The target is TsaE, a tRNA threonylcarbamoyladenosine biosynthesis protein from Bdellovibrionales. The site takes in the stretch from isoleucine 119 to leucine 128, a nearby helical patch and the C-terminus. Every structure and outcome here comes from computation, and none has been measured in an experiment.

Target: MSDKKSLFQFEVDQISDYQKIIHAMKAFLSVKTCVLLHGDLAAGKTTFVQEFCRSFAIENVSSPTFSIHQSYKNTQIQIDHFDLYRLENAEDIETSGLWDVFAKDRGLIFIEWPSRIEIQDLPLDWKLFDVQFQVVSGEKRIVTVNLLN

Starting antibody Fv: VH: EVQLQESGPSLVKPSQTLSLTCSVTGDSITDNGASWIRKFPGNKLEYMGYINFNGNTYYHPSLKSRISITRDTSKNQHYLQLSSVTTEDTATYYCANNGGGYWGEGTLVTVSA VL: DIVLTQSPATLSVTPGDSVSLSCRASQSVKRTLHWYQQKSHESPRLLIKYASILDSGIPSRFSGSGSGTDFTLSINSVETEDFGMYFCQQFLIKTLTFGGGTKLEIK

Modelled complex:
């Protein structure tokens, strides 16, 4: 936990402000990147993923809260989006397909509610970002981006 | 294609420091961390340690007082130093990416008077 | 430290046989276990990740199973190219360790 490297922090007042964060993060992506999304319900996690997908020309992104996993790809990128909120134990994680996605040789993975997994169980060759969404008031958020490894 | 290659001396005297270089082509070492592993006579493998994307290191506790893993990102190289070697450090030394999918060819290092 | 015990130490088989290799951990490693193959004069080759997921390019005759403390690598219909050493490796706890290996050899 103490190996975090803080990259940047942004104030977000409207959805379009996410694009500034996404643009900054794109300079640090690797072929295998995993983004862990922390925040309360309605803090903006799913909206952030939708905007990230849009920046790669991927539209019609749906929330994976019920389906657990949504996958999107085009000629440029493969994106896998997990929401672990409803998962209760290790067996649920195993059947979610999460480990199969980590076994791929490239991709961008978003994980909402990542406290359901232990970070030391993730493969060493995936670059791990930690994105914290803190609701300040009304529509205002502070979004902090850290590099965990 | 990602390729890794170990280089360094094949013979080191007891009490000296073993220094090895891992040269990486086909990928940037800031985008793929590196691990050092050795194989002893008798086919036993030991995971020695690694260096992550951000430059932070992990060392196996049995080696922690003697090992150093560093890198030079401008040369795309990783380095292993193991101090105060004994004949028990005789092994084939490998570098690998952190996920274990790509390994160097290995280099045999003999520690002998 | 977590000890990984592989059995048998040596397994002698005829090509075409199906085999299972065992790896037992001294305490639970959940699913954080990899399997490697090492043939004579070659570097280790990653076969299976997270106990059961084949690495890219690995033939489907290889499979892995298990979680917690008991893990199995299976080879369905061994081919002559499969002979060599097989190692399990765990990475759950800060100490990354290898098992002692199983030698798969021709009968």
């Amino acid at each position: 936990m103490s190996d975090k490297k803080s990259l940047f922090q942004f104030e977000v007042d409207q959805i379009s402000d996410y694009q500034k964060i996404i643009h900054a993060m794109k300079a640090f992506l690797s072929v295998k990147t995993c983004v862990l999304l922390h925040g309360d319900l309605a803090a903006g996690k799913t909206t952030f993923v939708q905007e990230f997908c849009r920046s790669f020309a991927i539209e019609n992104v749906s929330s994976p809260t019920f389906s657990i996993h949504q996958s999107y790809k085009n000629t440029q990128i493969q994106i896998d989006h997990f929401d672990l909120y409803r998962l209760e134990n290790a067996e649920d994680i195993e059947t979610s397909g999460l480990w199969d996605v980590f076994a791929k040789d490239r991709g961008l993975i978003f994980i909402e509610w990542p406290s359901r997994i232990e970070i030391q169980d993730l493969p060493l060759d995936w670059k791990l970002f930690d994105v914290q969404f803190q609701v300040v008031s009304g529509e205002k958020r502070i979004v902090t981006v850290n590099l965990l490894n | 294609e990602v390729q890794l290659q170990e280089s360094g001396p094949s013979l080191v005297k007891p009490s000296q420091t073993l220094s090895l270089t891992c040269s990486v082509t086909g990928d940037s070492i800031t985008d793929n961390g590196a691990s050092w592993i050795r194989k002893f006579p008798g086919n036993k493998l030991e995971y020695m340690g690694y260096i992550n994307f951000n430059g932070n290191t992990y060392y196996h506790p049995s080696l922690k007082s003697r090992i150093s893993i560093t890198r030079d990102t401008s040369k795309n190289q990783h380095y292993l130093q193991l101090s105060s070697v004994t004949t028990e450090d005789t092994a084939t030394y490998y570098c690998a990416n952190n996920g274990g999918g790509y390994w160097g060819e290995g280099t045999l290092v003999t520690v002998s008077a | 430290d977590i000890v990984l015990t592989q059995s048998p130490a040596t397994l002698s088989v005829t090509p075409g046989d199906s085999v299972s290799l065992s790896c037992r951990a001294s305490q639970s490693v959940k699913r954080t276990l990899h399997w490697y193959q090492q043939k004579s004069h070659e570097s280790p080759r990653l076969l299976i990740k997270y106990a059961s997921i084949l690495d890219s390019g690995i033939p489907s005759r290889f499979s892995g199973s298990g979680s917690g403390t008991d893990f199995t690598l299976s080879i369905n219909s061994v081919e002559t190219e499969d002979f060599g050493m097989y190692f399990c490796q765990q990475f759950l706890i800060k100490t990354l360790t290898f098992g002692g290996g199983t030698k798969l050899e021709i009968k």

Numbering is sequential along each chain. Residues marked VH or VL belong to the binder, and all others to the target. Each step modifies the working design, the best one so far.

## Step 1: VH 54

Q: In CDR-H2, VH N54 hydrogen-bonds to the backbone of D3 and makes a backbone-to-backbone bond with N149. What does VH N54→S do?

A: It ranks lower. Serine still bonds to N149, but the backbone pairing and the D3 bond disappear, as does the contact of VH N52 with N149. The loop probably holds the C-terminus less well in this pose.

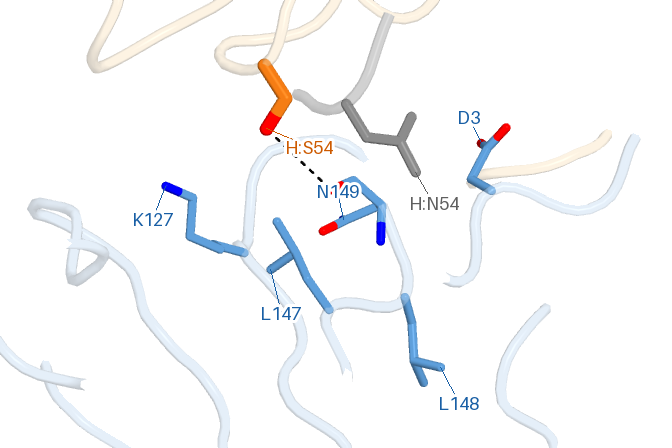
VH N54→S near target D3 and N149, with the old side chain gray, the new one orange and target residues blue. Here and below, any dashes link polar atoms that lie close in one sampled model; only those that persist from model to model count as bonds in the text.

## Step 2: VH 54 again

Q: How does VH N54→V, a nonpolar replacement for the same hydrogen-bonding residue, compare?

A: It underperforms in silico. The pose shifts, valine rests against L147, and VH F53 loses D125. New contacts with F102 and P123 apparently fail to repay the lost bonds to D3 and N149.

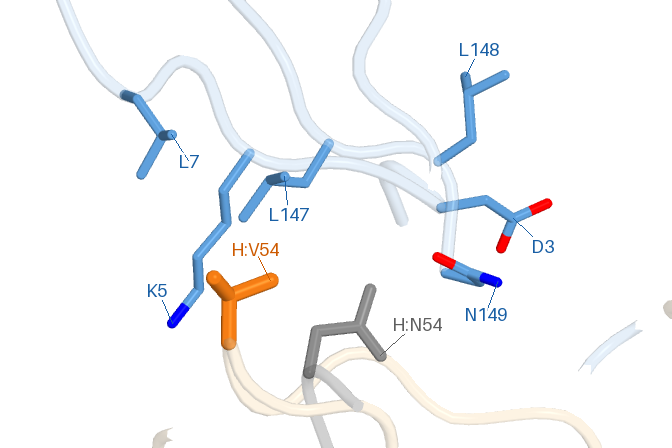
VH N54→V near target D3, L147 and N149.

## Step 3: VL 93

Q: VL I93, in CDR-L3, has no stable contact with the target. Does VL I93→L matter?

A: Yes, the modelled interface improves, and this becomes the working design. In a shifted pose, leucine packs against Q120 and its backbone bonds to that of L122, while VL R31 gives up its salt bridge with E94. Moving the branch point away from the backbone may let CDR-L3 lie closer to the target loop.

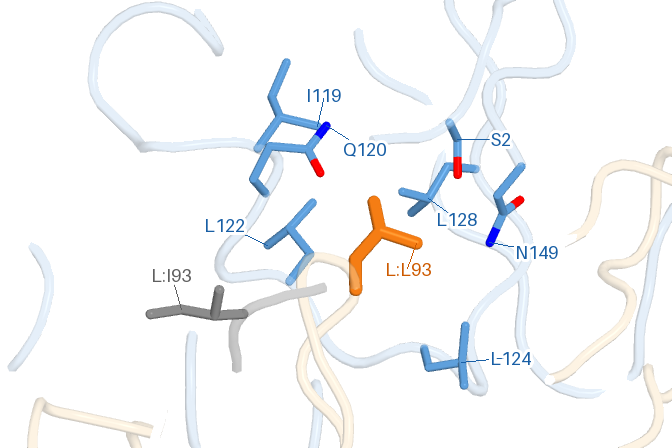
VL I93→L near target Q120, L122 and L124, with the old binder laid onto the new pose.

## Step 4: VH 53, VH 56 and VL 91

Q: VH F53 covers D125, W126, K127 and N149, and VH N56 bonds to the backbone of D3. VL F91 touches P123 and D125 and pairs backbones with L124. What follows from VH F53→S, VH N56→R and VL F91→K?

A: The variant ranks far lower, with no reliable pose. Removing two well-packed aromatic rings is a plausible cause, though the three effects cannot be separated.

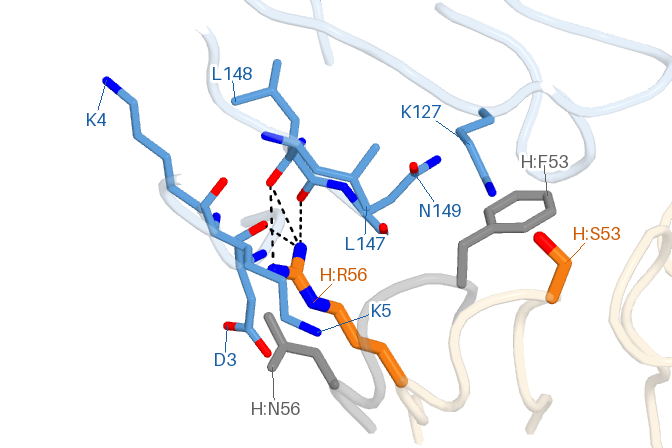
VH N56→R and VH F53→S near target D3, K127 and N149.

## Step 5: VL 31

Q: VL R31, in CDR-L1, now lies against W99 and forms a salt bridge with D100. Can VL R31→K do the same job?

A: The mutation is predicted to be harmless, but brings no clear gain and is not kept. Lysine loses W99 yet retains the salt bridge, suggesting that the charge matters more than arginine's shape.

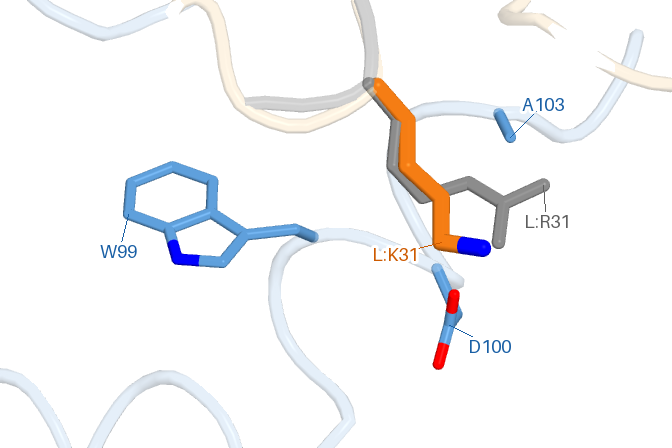
VL R31→K beside target W99, D100 and A103.

## Step 6: VH 54, VL 30 and VL 31

Q: VH N54 currently contacts D3, K5, L147 and N149. VL K30 touches W99 and forms a salt bridge with D121, while VL R31 pairs with D100. How do VH N54→S, VL K30→N and VL R31→K fare together?

A: They outperform the working design in silico, and all three carry forward. VL N30 hydrogen-bonds to W99, VL K31 keeps the D100 salt bridge, and VH S54 this time preserves the backbone pairing with N149. VH N52 also gains a bond to the backbone of L124. Crediting VL N30 is tempting, but it is never tested alone, and the pose has changed since serine was first tried.

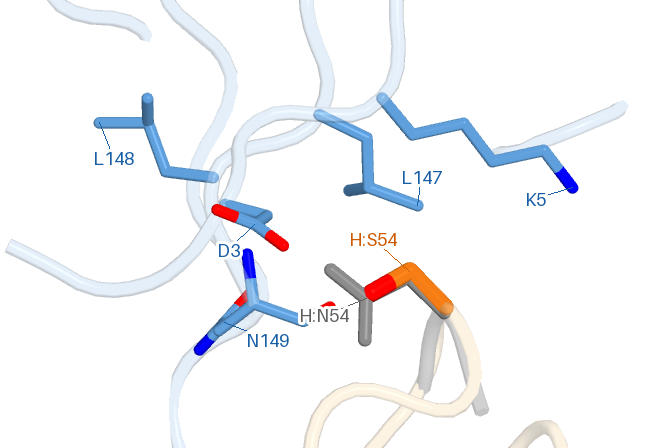
VH N54→S near target K5, L147 and N149.

## Step 7: VH 33

Q: VH G33, in CDR-H1, makes no lasting target contact. What happens when VH G33→L adds a side chain?

A: The modelled interface deteriorates. Leucine reaches L124, but VH N98 loses contact with that residue, and the bonds from VH N52 to L124 and VL N30 to W99 vanish. The extra bulk seems to crowd out existing partners.

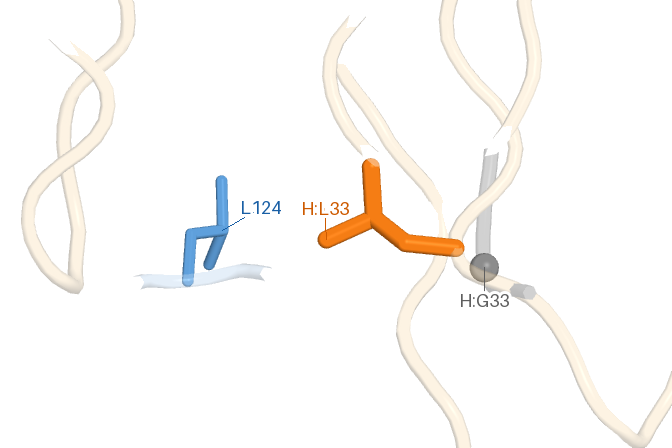
VH G33→L beside target L124.

## Step 8: VH 54, VL 50 and VL 94

Q: VH S54 contacts K5, L147 and N149, and VL K94 contacts M1. VL Y50, in CDR-L2, packs against F102, A103 and P123 and hydrogen-bonds to D125 and W126. What about VH S54→F, VL Y50→D and VL K94→T?

A: The set is predicted to be very harmful, and no dependable pose emerges. One suspect is the aspartate, which removes a broad aromatic contact and puts negative charge near D125.

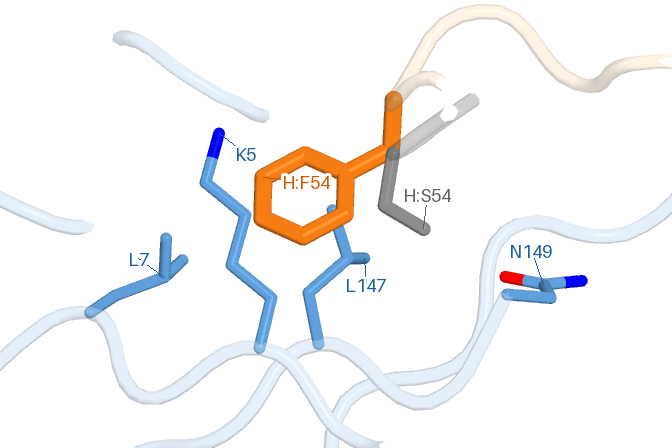
VH S54→F near target K5, L147 and N149, with the variant laid onto the earlier pose.

## Step 9: VH 33, VL 53 and VL 92

Q: VH G33 has no regular partner, VL I53 touches A103, and VL L92 touches D121. Where do VH G33→L, VL I53→T and VL L92→I leave the design?

A: It ranks lower. VH L33 meets L124, VL T53 only grazes A103, and VL I92 stays against D121. The losses of step 7 recur, so crowding by VH L33 may again contribute.

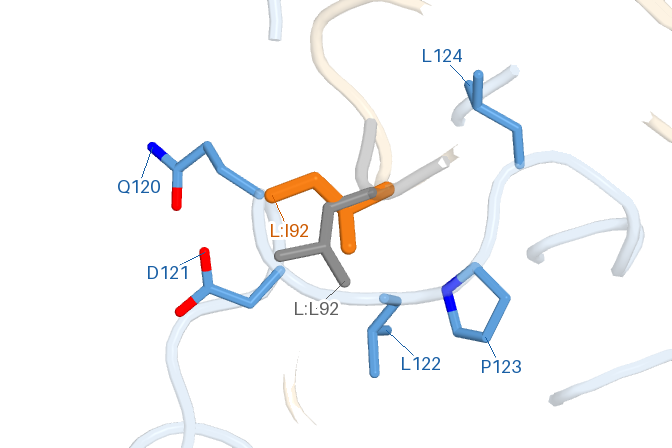
VL L92→I near target Q120, D121 and L122.

## Step 10: VL 91

Q: VL F91 packs against P123 and L124, and its backbone bonds to that of L124. What is the effect of VL F91→N?

A: The modelled interface deteriorates sharply. Asparagine makes no stable target contact, and VH N52 also loses its bond to L124. The ring probably both covers this nonpolar patch and positions the backbone for bonding.

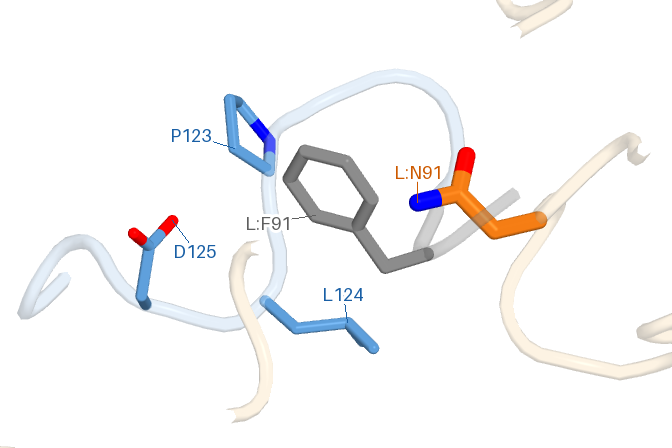
VL F91→N beside target P123, L124 and D125.

## Step 11: VH 52, VL 30 and VL 53

Q: VH N52 bonds to the backbone of L124, VL N30 bonds to W99, and VL I53 touches A103. How do VH N52→W, VL N30→D and VL I53→L perform?

A: They underperform heavily in silico, leaving no trustworthy pose. Tryptophan may be too large for its space, and aspartate may be unwelcome near the acidic D100 and D121. Neither idea is tested separately.

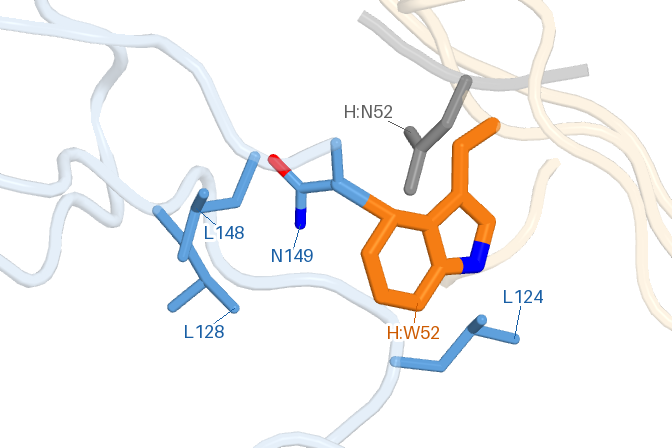
VH N52→W near target L124, L128 and N149.

## Step 12: VH 50, VL 91 and VL 93

Q: VH Y50, VL F91 and VL L93 all touch L124, and the last two make backbone bonds to its loop. What comes of VH Y50→D, VL F91→D and VL L93→F?

A: A far lower rank results, and the binder cannot be placed with confidence. Two carboxylates replace rings around a leucine, likely a poor match, although the larger VL F93 could also contribute.

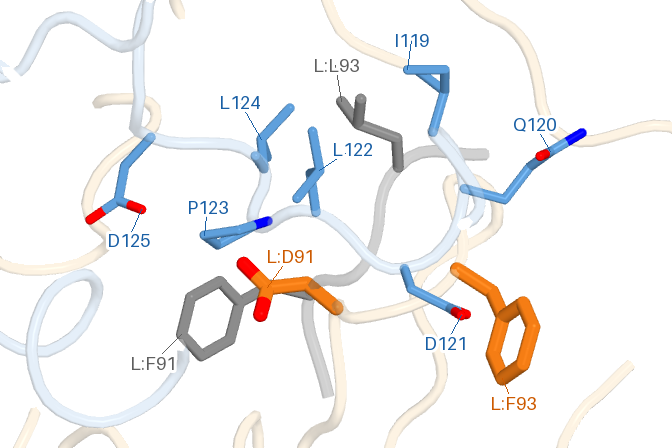
VL L93→F and VL F91→D along target I119 to D125, with the variant laid onto the earlier pose.

## Step 13: VH 99, VL 30 and VL 92

Q: VH G99, in CDR-H3, just brushes D125, VL N30 bonds to W99, and VL L92 lies against D121. What do VH G99→S, VL N30→V and VL L92→F produce?

A: They are predicted to be strongly harmful, with no convincing pose. Valine's side chain cannot hydrogen-bond to W99, and the other mutations add bulk, but the cause remains unresolved.

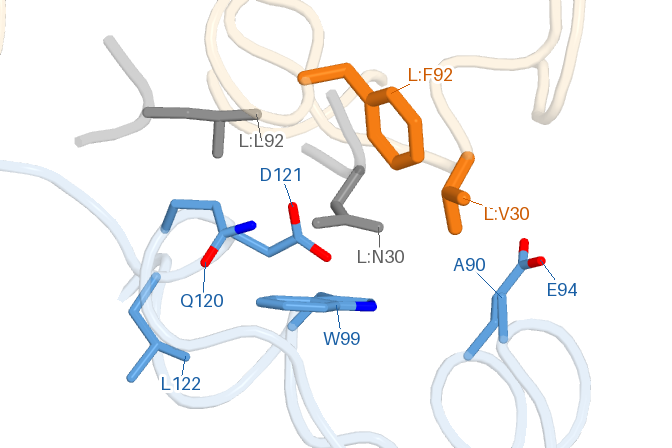
VL N30→V and VL L92→F near target W99, Q120 and D121.

## Step 14: VH 52, VH 98 and VL 50

Q: VH N52 and VH N98 both contact L124, while VL Y50 spans F102, A103, P123, D125 and W126. How does the design respond to VH N52→R, VH N98→G and VL Y50→R?

A: It ranks much lower, even though VH R52 forms a salt bridge with D3 and VL R50 with D125. The bond to L124 is gone, VH G98 scarcely reaches that residue, and VL R50 sits close to the like-charged K32. The salt bridges apparently cannot offset these costs.

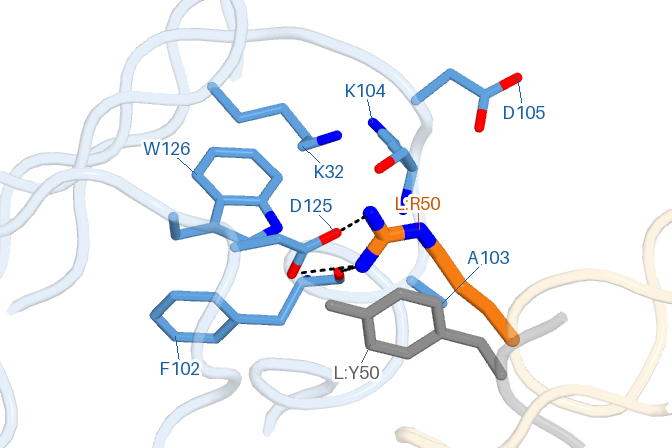
VL Y50→R near target K32, F102, A103 and D125.

## Step 15: VL 92

Q: VL L92 rests against D121. What does VL L92→I do by itself?

A: It underperforms by a wide margin in silico. Isoleucine still touches D121, and VL L93 gains a backbone bond with Q120. However, VH N52 loses its bond to L124, VL N30 its bond to W99, and VH S54 its contact with L147. Local contacts do not explain the drop; the cost may lie in how the rest of this design settles.

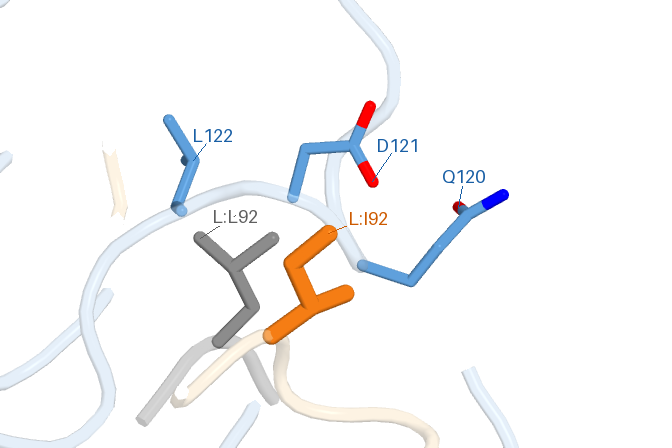
VL L92→I beside target Q120, D121 and L122.

## Step 16: VH 50, VL 92 and VL 96

Q: VH Y50 packs against L124, VL L96 lightly touches it, and VL L92 contacts D121. What is predicted for VH Y50→S, VL L92→S and VL L96→F?

A: The modelled interface deteriorates severely, and no pose is credible. The serines remove packing surface that phenylalanine presumably cannot restore, though no single mutation can be blamed.

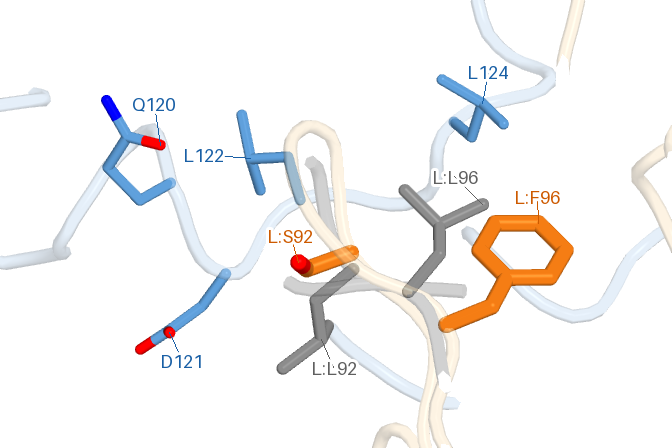
VL L92→S and VL L96→F near target D121 and L124.

## Step 17: VH 54, VL 92 and VL 95

Q: VH S54 contacts K5, L147 and N149, VL L92 contacts D121, and VL T95 has no consistent partner. How do VH S54→G, VL L92→I and VL T95→S turn out?

A: The combination is predicted to be helpful and is kept. VH G54 retains only the backbone pairing with N149, VL I92 stays on D121, and VL S95 remains out of contact. VL L93 and VL K94 both gain backbone bonds with Q120, and the bonds to L124 and W99 lost in step 15 survive. Glycine or serine may give the loops freedom to accommodate isoleucine, but their roles are not isolated.

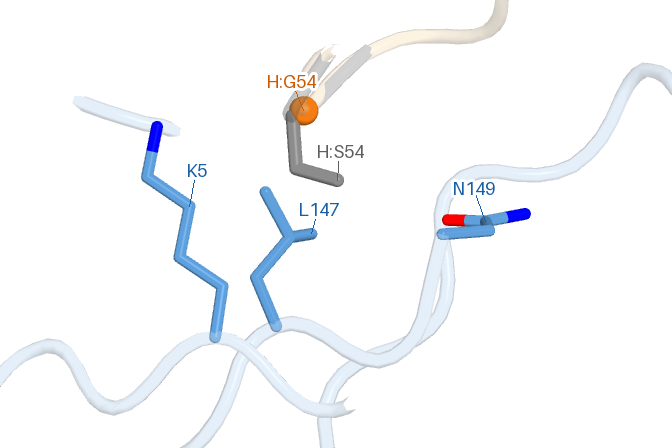
VH S54→G near target K5, L147 and N149.

## The resulting design

Step 17 gives the best design overall, which ranks far higher than the start and has a confidently predicted interface. It carries VH N54→G, VL K30→N, VL R31→K, VL L92→I, VL I93→L and VL T95→S.

Final Fv: VH: EVQLQESGPSLVKPSQTLSLTCSVTGDSITDNGASWIRKFPGNKLEYMGYINFGGNTYYHPSLKSRISITRDTSKNQHYLQLSSVTTEDTATYYCANNGGGYWGEGTLVTVSA VL: DIVLTQSPATLSVTPGDSVSLSCRASQSVNKTLHWYQQKSHESPRLLIKYASILDSGIPSRFSGSGSGTDFTLSINSVETEDFGMYFCQQFILKSLTFGGGTKLEIK

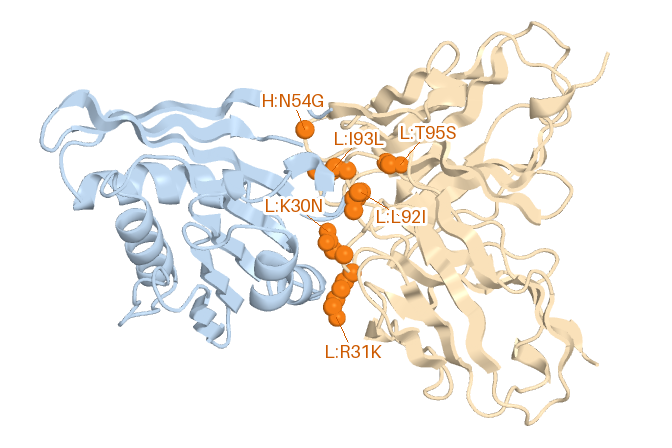
The whole final complex, with the target pale blue, the binder pale orange and side chains that differ from the start as orange spheres.

## What this target wants

The predictions favor a binder that surrounds L124 and pairs with the backbone of its loop. CDR-L3 does this through an aromatic ring at VL 91, leucine at VL 93 and backbone bonds to Q120, L122 and L124. VH Y50 and VH N98 add packing, while VH N52 supplies a hydrogen bond and VH 33 is better left as glycine.

On the flanks, the favored designs keep aromatic VH F53 across D125 to K127 and VL Y50 between F102 and W126, though both are replaced only in combinations. They also have a neutral hydrogen-bonding residue at VL 30 for W99, a positive charge at VL 31 for D100, and a small residue at VH 54 whose backbone pairs with N149.

The predictions argue against crowding L124, trading interface rings for small or charged side chains, and adding salt bridges at the expense of packing. Even a swap as mild as VL L92→I needs judging in context, since it is predicted to be very harmful alone yet belongs to the best design.